# Substitutions in an antibody Fv against a Rhodobacterales aldehyde-activating protein

The target is an aldehyde-activating protein from Rhodobacterales.

Target sequence: MITLTGACLCGAVTFTHAAPEKLVRCNCAACRRYGALWAHGPLDAIRIRADGPLIRYTRADLDGPEDGGLVFVSCATCGVTTHWEPATPQGDAPYMAVNGALGEPDVQAALPLRHFDGAESWTFTD

Starting Fv, numbered sequentially along each chain: VH: QVQLQQSGPEDVKPGASVKISCKASGYDFTSSKYDINWVKQSPGKGLEWLAHIATSGNILYNPSLKSRATLTVDKSSSTVYLELRSLTSEDSSVYYCARENLAGGMFAMDYWGQGTTVTVSS VL: DIVMTQTPSSLPVSLGDQASISCRSSQSLFFSVIGSRLEWYLQKPGQSPKLLIYKASNRYSGVPDRFSGSGSGTDFTLKISRVEAEDLGIYYCFQSLYLPWTFGAGTKLELK

A model of the two together, with the target as the first chain:
Amino acid sequence: MITLTGACLCGAVTFTHAAPEKLVRCNCAACRRYGALWAHGPLDAIRIRADGPLIRYTRADLDGPEDGGLVFVSCATCGVTTHWEPATPQGDAPYMAVNGALGEPDVQAALPLRHFDGAESWTFTD
Amino acid sequence: QVQLQQSGPEDVKPGASVKISCKASGYDFTSSKYDINWVKQSPGKGLEWLAHIATSGNILYNPSLKSRATLTVDKSSSTVYLELRSLTSEDSSVYYCARENLAGGMFAMDYWGQGTTVTVSS
Amino acid sequence: DIVMTQTPSSLPVSLGDQASISCRSSQSLFFSVIGSRLEWYLQKPGQSPKLLIYKASNRYSGVPDRFSGSGSGTDFTLKISRVEAEDLGIYYCFQSLYLPWTFGAGTKLELK
């Protein structure tokens, strides 16, 4: 069983993911700008721990019905984006994602990498 | 002073459930800088981390609990609860709650409860 | 699961001796921005565990400076420069980097 731990650059914001299945590189406008490798999971598999202020950004261009609004969360001290969460959790098992690019390289390499075309087709390309 | 006061000893039969309480005082229980861990100590096996709970209700479990545990938090009483179901003799142990301090980048269990002894006997 | 191997399991000493306790992890506990997530706890007879060292080498508030932690990656050491009677008990190392978080089996520091 692979687990993933990550931290922002200054160490003030960390996360643990108990059961990551893969890392996802999405090419949509937001994900491309954050440069993230998302490890998705239910809220009860992920713990965010912070000793410092956070920046929360609700994406103004996320108005599609299946998104429900996402909040991107970054360390206010060093600027690194650590995760996203739903603005309004929906369904029985609401999902979030942590930025797996913030894990140690050998843990990243142990997870399958998938590419998602979030900009156009909304499908995995590999 | 920071204190974690646990409920008293439990003496139960196999198959029963127990609910252990951990009442925090002397610090801001609702602060995101402090979480609670549960740790089991059985004779001859040392210490085992069982679970981690934030006061917001976010929980991580050790898979060793096999879905037999439920953690809850009551913010109004500054109390965390560990419920263990379907007990067997292997669950006879001392159960500790411990405060995890995130402040200053510590991320360590700086205060521990006194422990709750659970004895499962037929 | 990350296995934490402590040696020795029992360490007989005389008061005033130096003591050295080893903890080895089955995977690296190094993390490039926050250091090693390795802690040391002491459990005295009849008491709950108490924090001594966090992040491998930082002494917790109130812990005497005769205690020192060192190491990174997979190999960690706790040293006591002059053992006092209040130092007797069982020492546990603990990793809190990768789930599930795991303790070593303990080292009992006891009088000869």

All structures and binding outcomes here are computed predictions, not measurements.

Trial 1. VH G105R is predicted to impair binding relative to the starting design, which remains the incumbent. VH Gly105, in CDR-H3, hydrogen-bonds through its backbone to target Asp51. Arginine could in principle pair with that aspartate, but the variant cannot be placed reliably on the target, so no new contacts explain the loss.

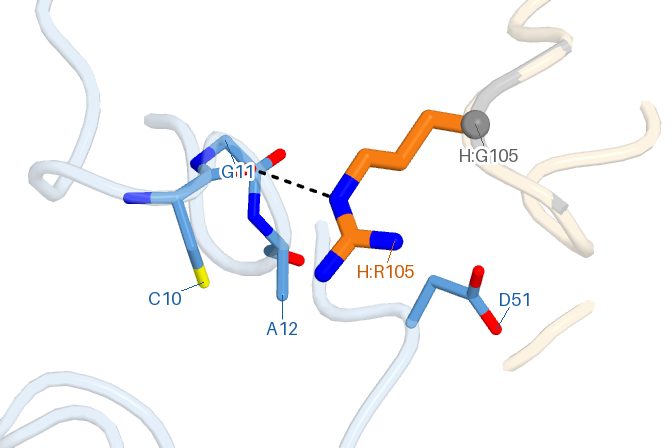
VH G105R beside target Cys10, Gly11, Ala12 and Asp51, with the old residue in gray, the new one in orange and target residues in blue. Throughout, dashed lines are the polar contacts of just the one model drawn; only those that persist from model to model count as bonds in the text.

Trial 2. The VL W101E variant gives a predicted loss of affinity. VL Trp101, in CDR-L3, lies against target Arg49. Glutamate offers a complementary charge but gives up the broad ring, and no dependable binding mode emerges. The charge alone apparently fails to repay the lost packing in this background.

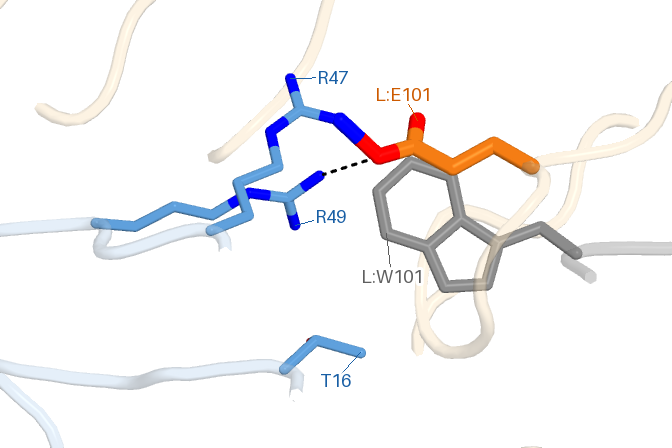
VL W101E with target Thr16, Arg47 and Arg49.

Trial 3. The set VL F30Y, F31Q, L97Y and L99I is predicted to underperform the incumbent. In CDR-L1, VL Phe30 grazes target Glu104, while VL Phe31 covers target Thr5, Gly6, Ala7 and Glu104. In CDR-L3, VL Leu97 and Leu99 combine packing with backbone hydrogen bonds to target Thr5 and Thr3, respectively. The variant's placement is uncertain, and no single substitution can be blamed.

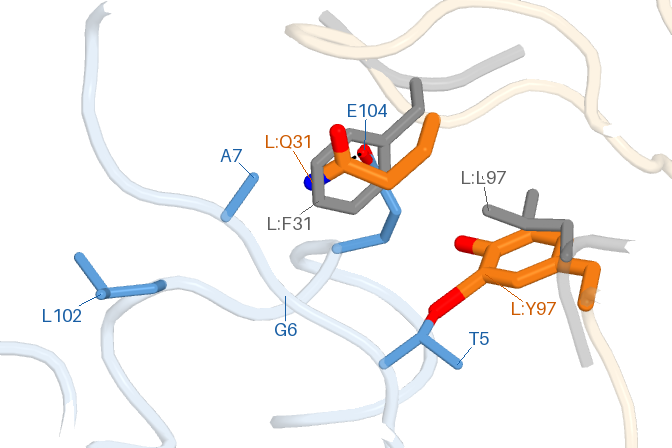
VL F31Q and L97Y near target Thr5, Gly6, Ala7 and Glu104.

Trial 4. Carrying VL F31L, the Fv is expected to bind more weakly than the incumbent. Leucine keeps the position hydrophobic but removes the ring that rests on target Thr5 to Ala7 and Glu104. This interface may need that ring as it stands, although the variant yields no trustworthy structure to confirm it.

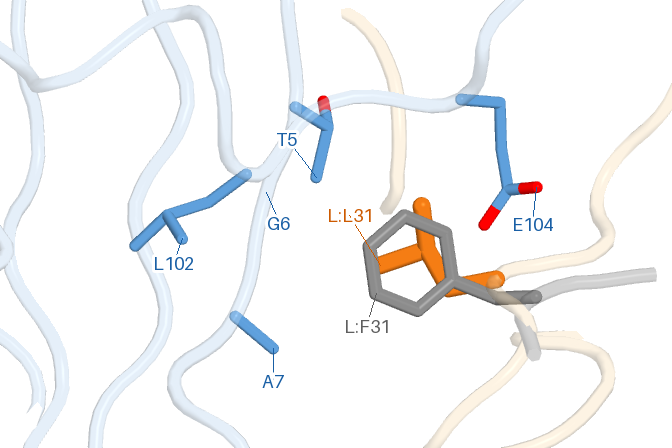
VL F31L with target Thr5, Gly6, Ala7, Leu102 and Glu104.

Trial 5. Combining VH S32G and L60F with VL F31I and S32D impairs modelled binding. In the incumbent, VH Ser32 in CDR-H1 brushes target Ala50, VH Leu60 in CDR-H2 rests on target Arg47, and VL Ser32 hydrogen-bonds to target Glu104. The set removes the VL Phe31 ring and puts an aspartate where it might repel that glutamate. The new contacts are unresolved, and the effects cannot be separated.

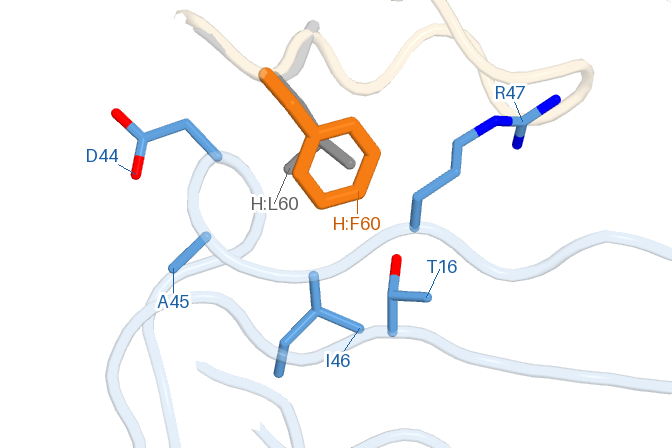
VH L60F, laid onto the incumbent's pose, with target Thr16 and Asp44 to Arg47.

Trial 6. VL F31Y leads to lower predicted affinity. Tyrosine retains the ring that meets target Thr5 to Ala7 and adds only a hydroxyl. That group may be hard to accommodate against the strand, but the variant has no reliable pose in which to check this.

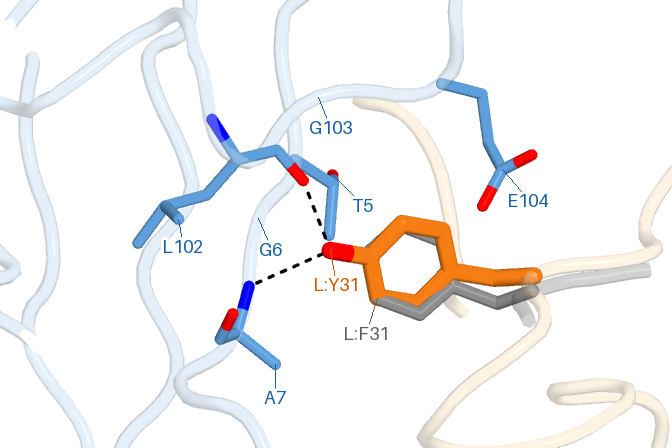
VL F31Y near target Thr5 to Ala7 and Leu102 to Glu104.

Trial 7. VL R37Q falls below the incumbent in predicted binding. VL Arg37, in CDR-L1, makes only marginal contact with target Thr14, and glutamine shortens the side chain and removes its charge. The variant's position on the target is unclear, and so faint a contact does not explain the result.

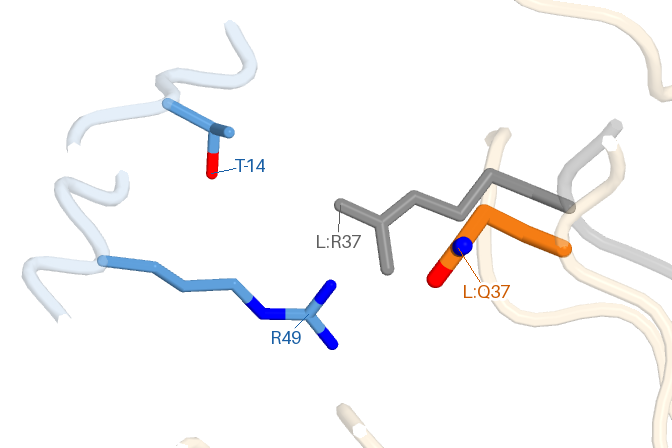
VL R37Q with target Thr14 and Arg49.

Trial 8. With VL Y98P, the Fv is predicted to be a weaker binder, and the starting design stays the incumbent. VL Tyr98, in CDR-L3, sits against target Thr5 and Val107. Proline removes the aromatic surface and constrains the backbone between VL Leu97 and Leu99, which hydrogen-bond to the target. Either effect could contribute, but no convincing complex is obtained.

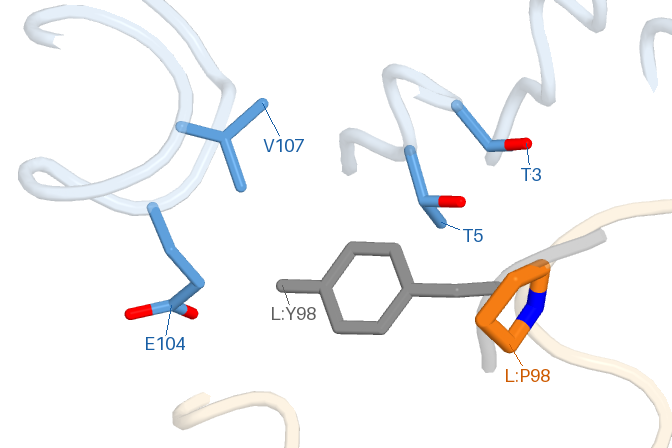
VL Y98P among target Thr3, Thr5, Glu104 and Val107.

Trial 9. VH A103E and G105R, together with VL I34V and W101E, greatly improve predicted binding, and all four pass into the new incumbent. VH Arg105 keeps glycine's backbone hydrogen bond to target Asp51 and adds a salt bridge to it. It also hydrogen-bonds to the backbone of target Cys10 and lies across target Gly11, Ala12 and Asp51. VL Glu101 exchanges tryptophan's packing for salt bridges with target Arg47 and Arg49. VH Glu103 still only skims target Asp51, and VL Val34 meets target Gly11 as isoleucine does.

Elsewhere, VH Glu100 gains a salt bridge to target Arg47, and VH Leu60 and Phe107 gain packing against target Asp44 and Asp51, respectively. VL Phe31 loses its packing with target Glu104, and backbone hydrogen bonds from VL Ser32 to target Glu104 and from VL Leu97 to target Thr5 disappear. Since VH G105R and VL W101E each lose alone, their value depends on context. They may settle the interface jointly, but the other two substitutions cannot be excluded.

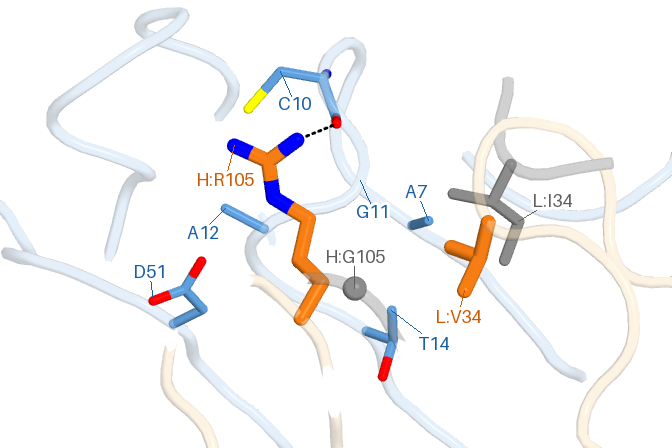
VH G105R and VL I34V with target Ala7, Cys10 to Ala12, Thr14 and Asp51.

Trial 10. The variant with VH R105L and VL L97H shows a predicted drop in affinity. VH Leu105 preserves the packing and the backbone hydrogen bond to target Asp51, but loses the salt bridge and the bond to target Cys10. VL His97 adds a hydrogen bond to target Thr5. VL Ser32 regains its backbone bond to target Glu104 and VL Val33 reaches target Ala7, while VH Asn58 loses its bond to the backbone of target Ile46. Arginine's polar contacts plausibly outweigh the gains, though neither substitution is tested alone.

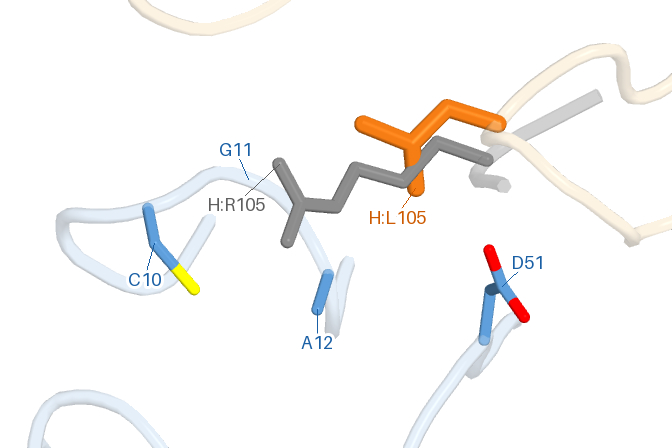
VH R105L beside target Cys10, Gly11, Ala12 and Asp51.

Trial 11. The pair VL V33N and R37Q is predicted to outperform the incumbent and is carried forward. Where VL Val33 rests on target Gly11, asparagine instead hydrogen-bonds to the backbone of target Cys8 and Leu9, a natural role for an amide facing a loop. VL Arg37 by now lies close to target Arg49, and glutamine removes that like-charge pairing. VH Asp35 loses its salt bridge, and VH His52 its hydrogen bond, to target Arg47. VL R37Q loses in trial 7, so either its changed surroundings now favor it or VL V33N carries the pair.

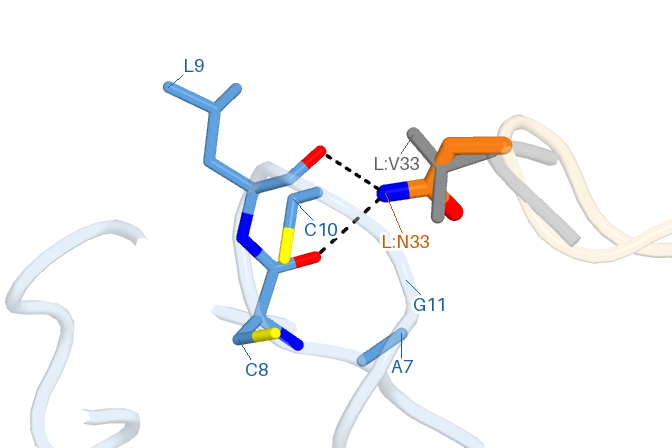
VL V33N alongside target Ala7 to Gly11.

Trial 12. Carrying VL E101R, the Fv is expected to be a far weaker binder than the incumbent. The substitution replaces the glutamate that bridges target Arg47 and Arg49 with another positive charge. No credible pose results, but lost salt bridges and added repulsion are a likely cause.

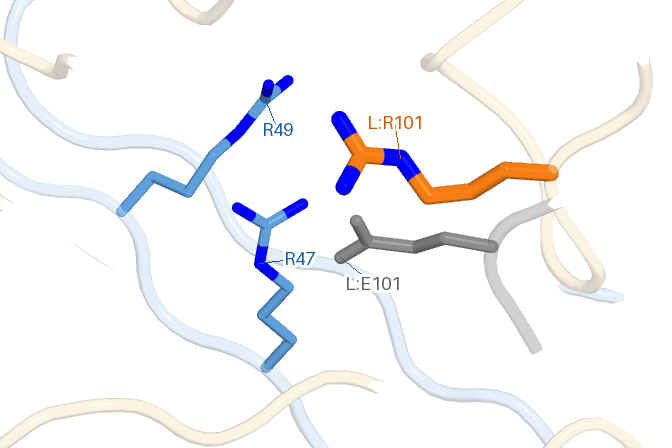
VL E101R with target Arg47 and Arg49.

Trial 13. VH R105W severely impairs predicted binding. Tryptophan cannot reproduce arginine's salt bridge to target Asp51, and its rigid ring may fit poorly along target Cys10 to Ala12. The variant's contacts cannot be assigned, but the result agrees with trial 10 in suggesting that this interface now relies on arginine's charge and hydrogen bonding.

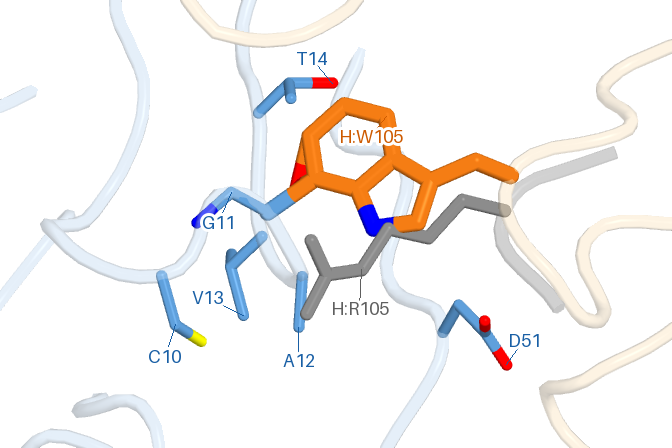
VH R105W near target Cys10 to Thr14 and Asp51.

Trial 14. VH M106L yields a predicted affinity gain and joins the incumbent. Neither methionine nor leucine at this CDR-H3 position touches the target consistently. The adjacent VH Arg105 gains packing against target Cys10, while VL Leu99 loses its packing with target Thr16. The less flexible leucine may help shape the loop, but direct contacts do not account for the gain.

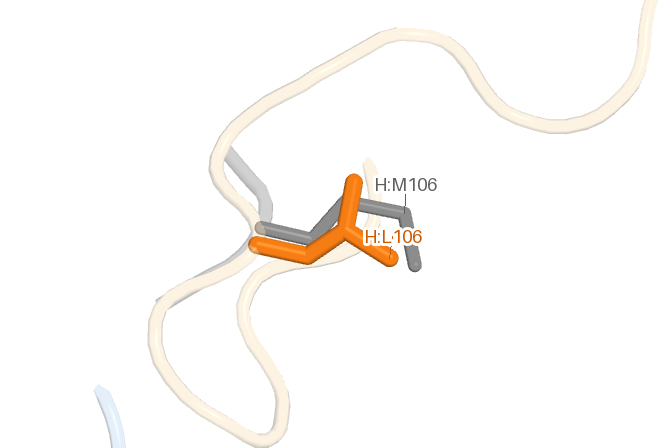
VH M106L, with no target residue close enough to be drawn.

Trial 15. VL F31T roughly matches the incumbent in predicted binding and is not retained. VL Phe31 now covers target Thr5, Gly6 and Thr14, whereas threonine reaches only Gly6. Nearby, VL Asn33 gains packing against target Leu9. The ring therefore appears dispensable in this background.

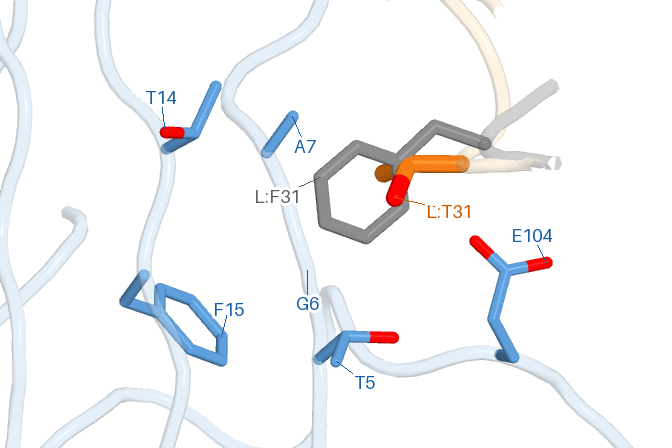
VL F31T with target Thr5 to Ala7, Thr14, Phe15 and Glu104.

Trial 16. With VL F31L, the Fv is predicted to bind more strongly and becomes the incumbent. Leucine keeps the contacts with target Thr5, Gly6 and Thr14 and adds target Ala7 and Glu104. VL Asn33 and Val34 also gain packing against target Leu9 and Gly11, respectively. The same substitution loses in trial 4, which suggests that the intervening changes seat CDR-L1 differently, so that a branched side chain fits better than a flat ring.

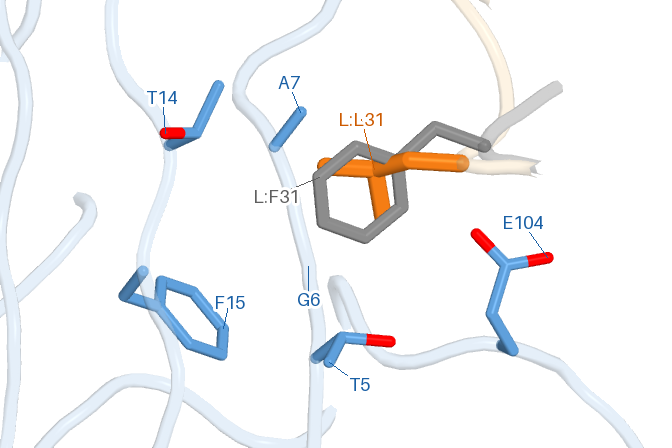
VL F31L with target Thr5 to Ala7, Thr14, Phe15 and Glu104.

The best design overall is that of trial 16, which has a confidently modelled interface and far better predicted binding than the start. It carries VH A103E, G105R and M106L, and VL F31L, V33N, I34V, R37Q and W101E.

Final Fv: VH: QVQLQQSGPEDVKPGASVKISCKASGYDFTSSKYDINWVKQSPGKGLEWLAHIATSGNILYNPSLKSRATLTVDKSSSTVYLELRSLTSEDSSVYYCARENLEGRLFAMDYWGQGTTVTVSS VL: DIVMTQTPSSLPVSLGDQASISCRSSQSLFLSNVGSQLEWYLQKPGQSPKLLIYKASNRYSGVPDRFSGSGSGTDFTLKISRVEAEDLGIYYCFQSLYLPETFGAGTKLELK

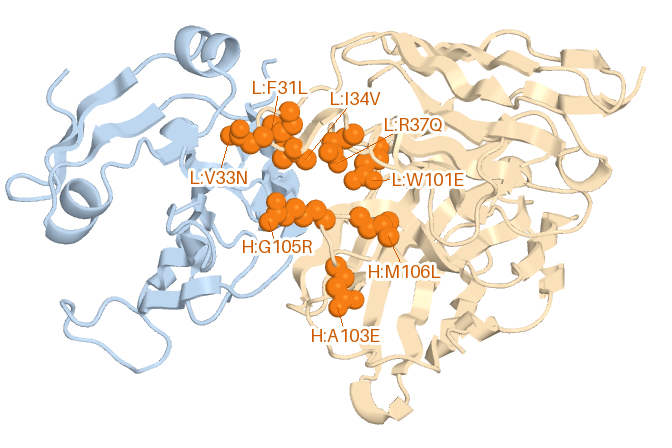
The whole final complex, with the target in pale blue, the binder in pale orange and side chains that differ from the start as orange spheres.

The predictions favor a binder that complements the charges of target Arg47, Arg49 and Asp51 together. Glutamates at VH 100 and VL 101 pair with the arginines, while arginine at VH 105 pairs with the aspartate and follows the target loop from Cys10 to Ala12. VH His52, Leu60, Leu102 and Phe107 supply aromatic and aliphatic packing around these charges.

Along the target strand from Thr5 to Ala7 and the loop after it, the predictions favor moderately sized side chains: leucine at VL 31, a serine at VL 32 that hydrogen-bonds to target Glu104, and asparagine at VL 33 accompanied by neutral glutamine at VL 37. VL Leu97, Tyr98 and Leu99 cover target Thr3, Thr5, Thr16 and Ala18, and leucine is preferred to methionine at VH 106 despite making no steady contact.

Once the charged network is in place, the predictions disfavor a positive charge at VL 101 and hydrophobic replacements for VH Arg105. They also caution against judging a substitution in only one background, since VH G105R, VL W101E, VL R37Q and VL F31L each lose alone in the starting design, yet all belong to the best one.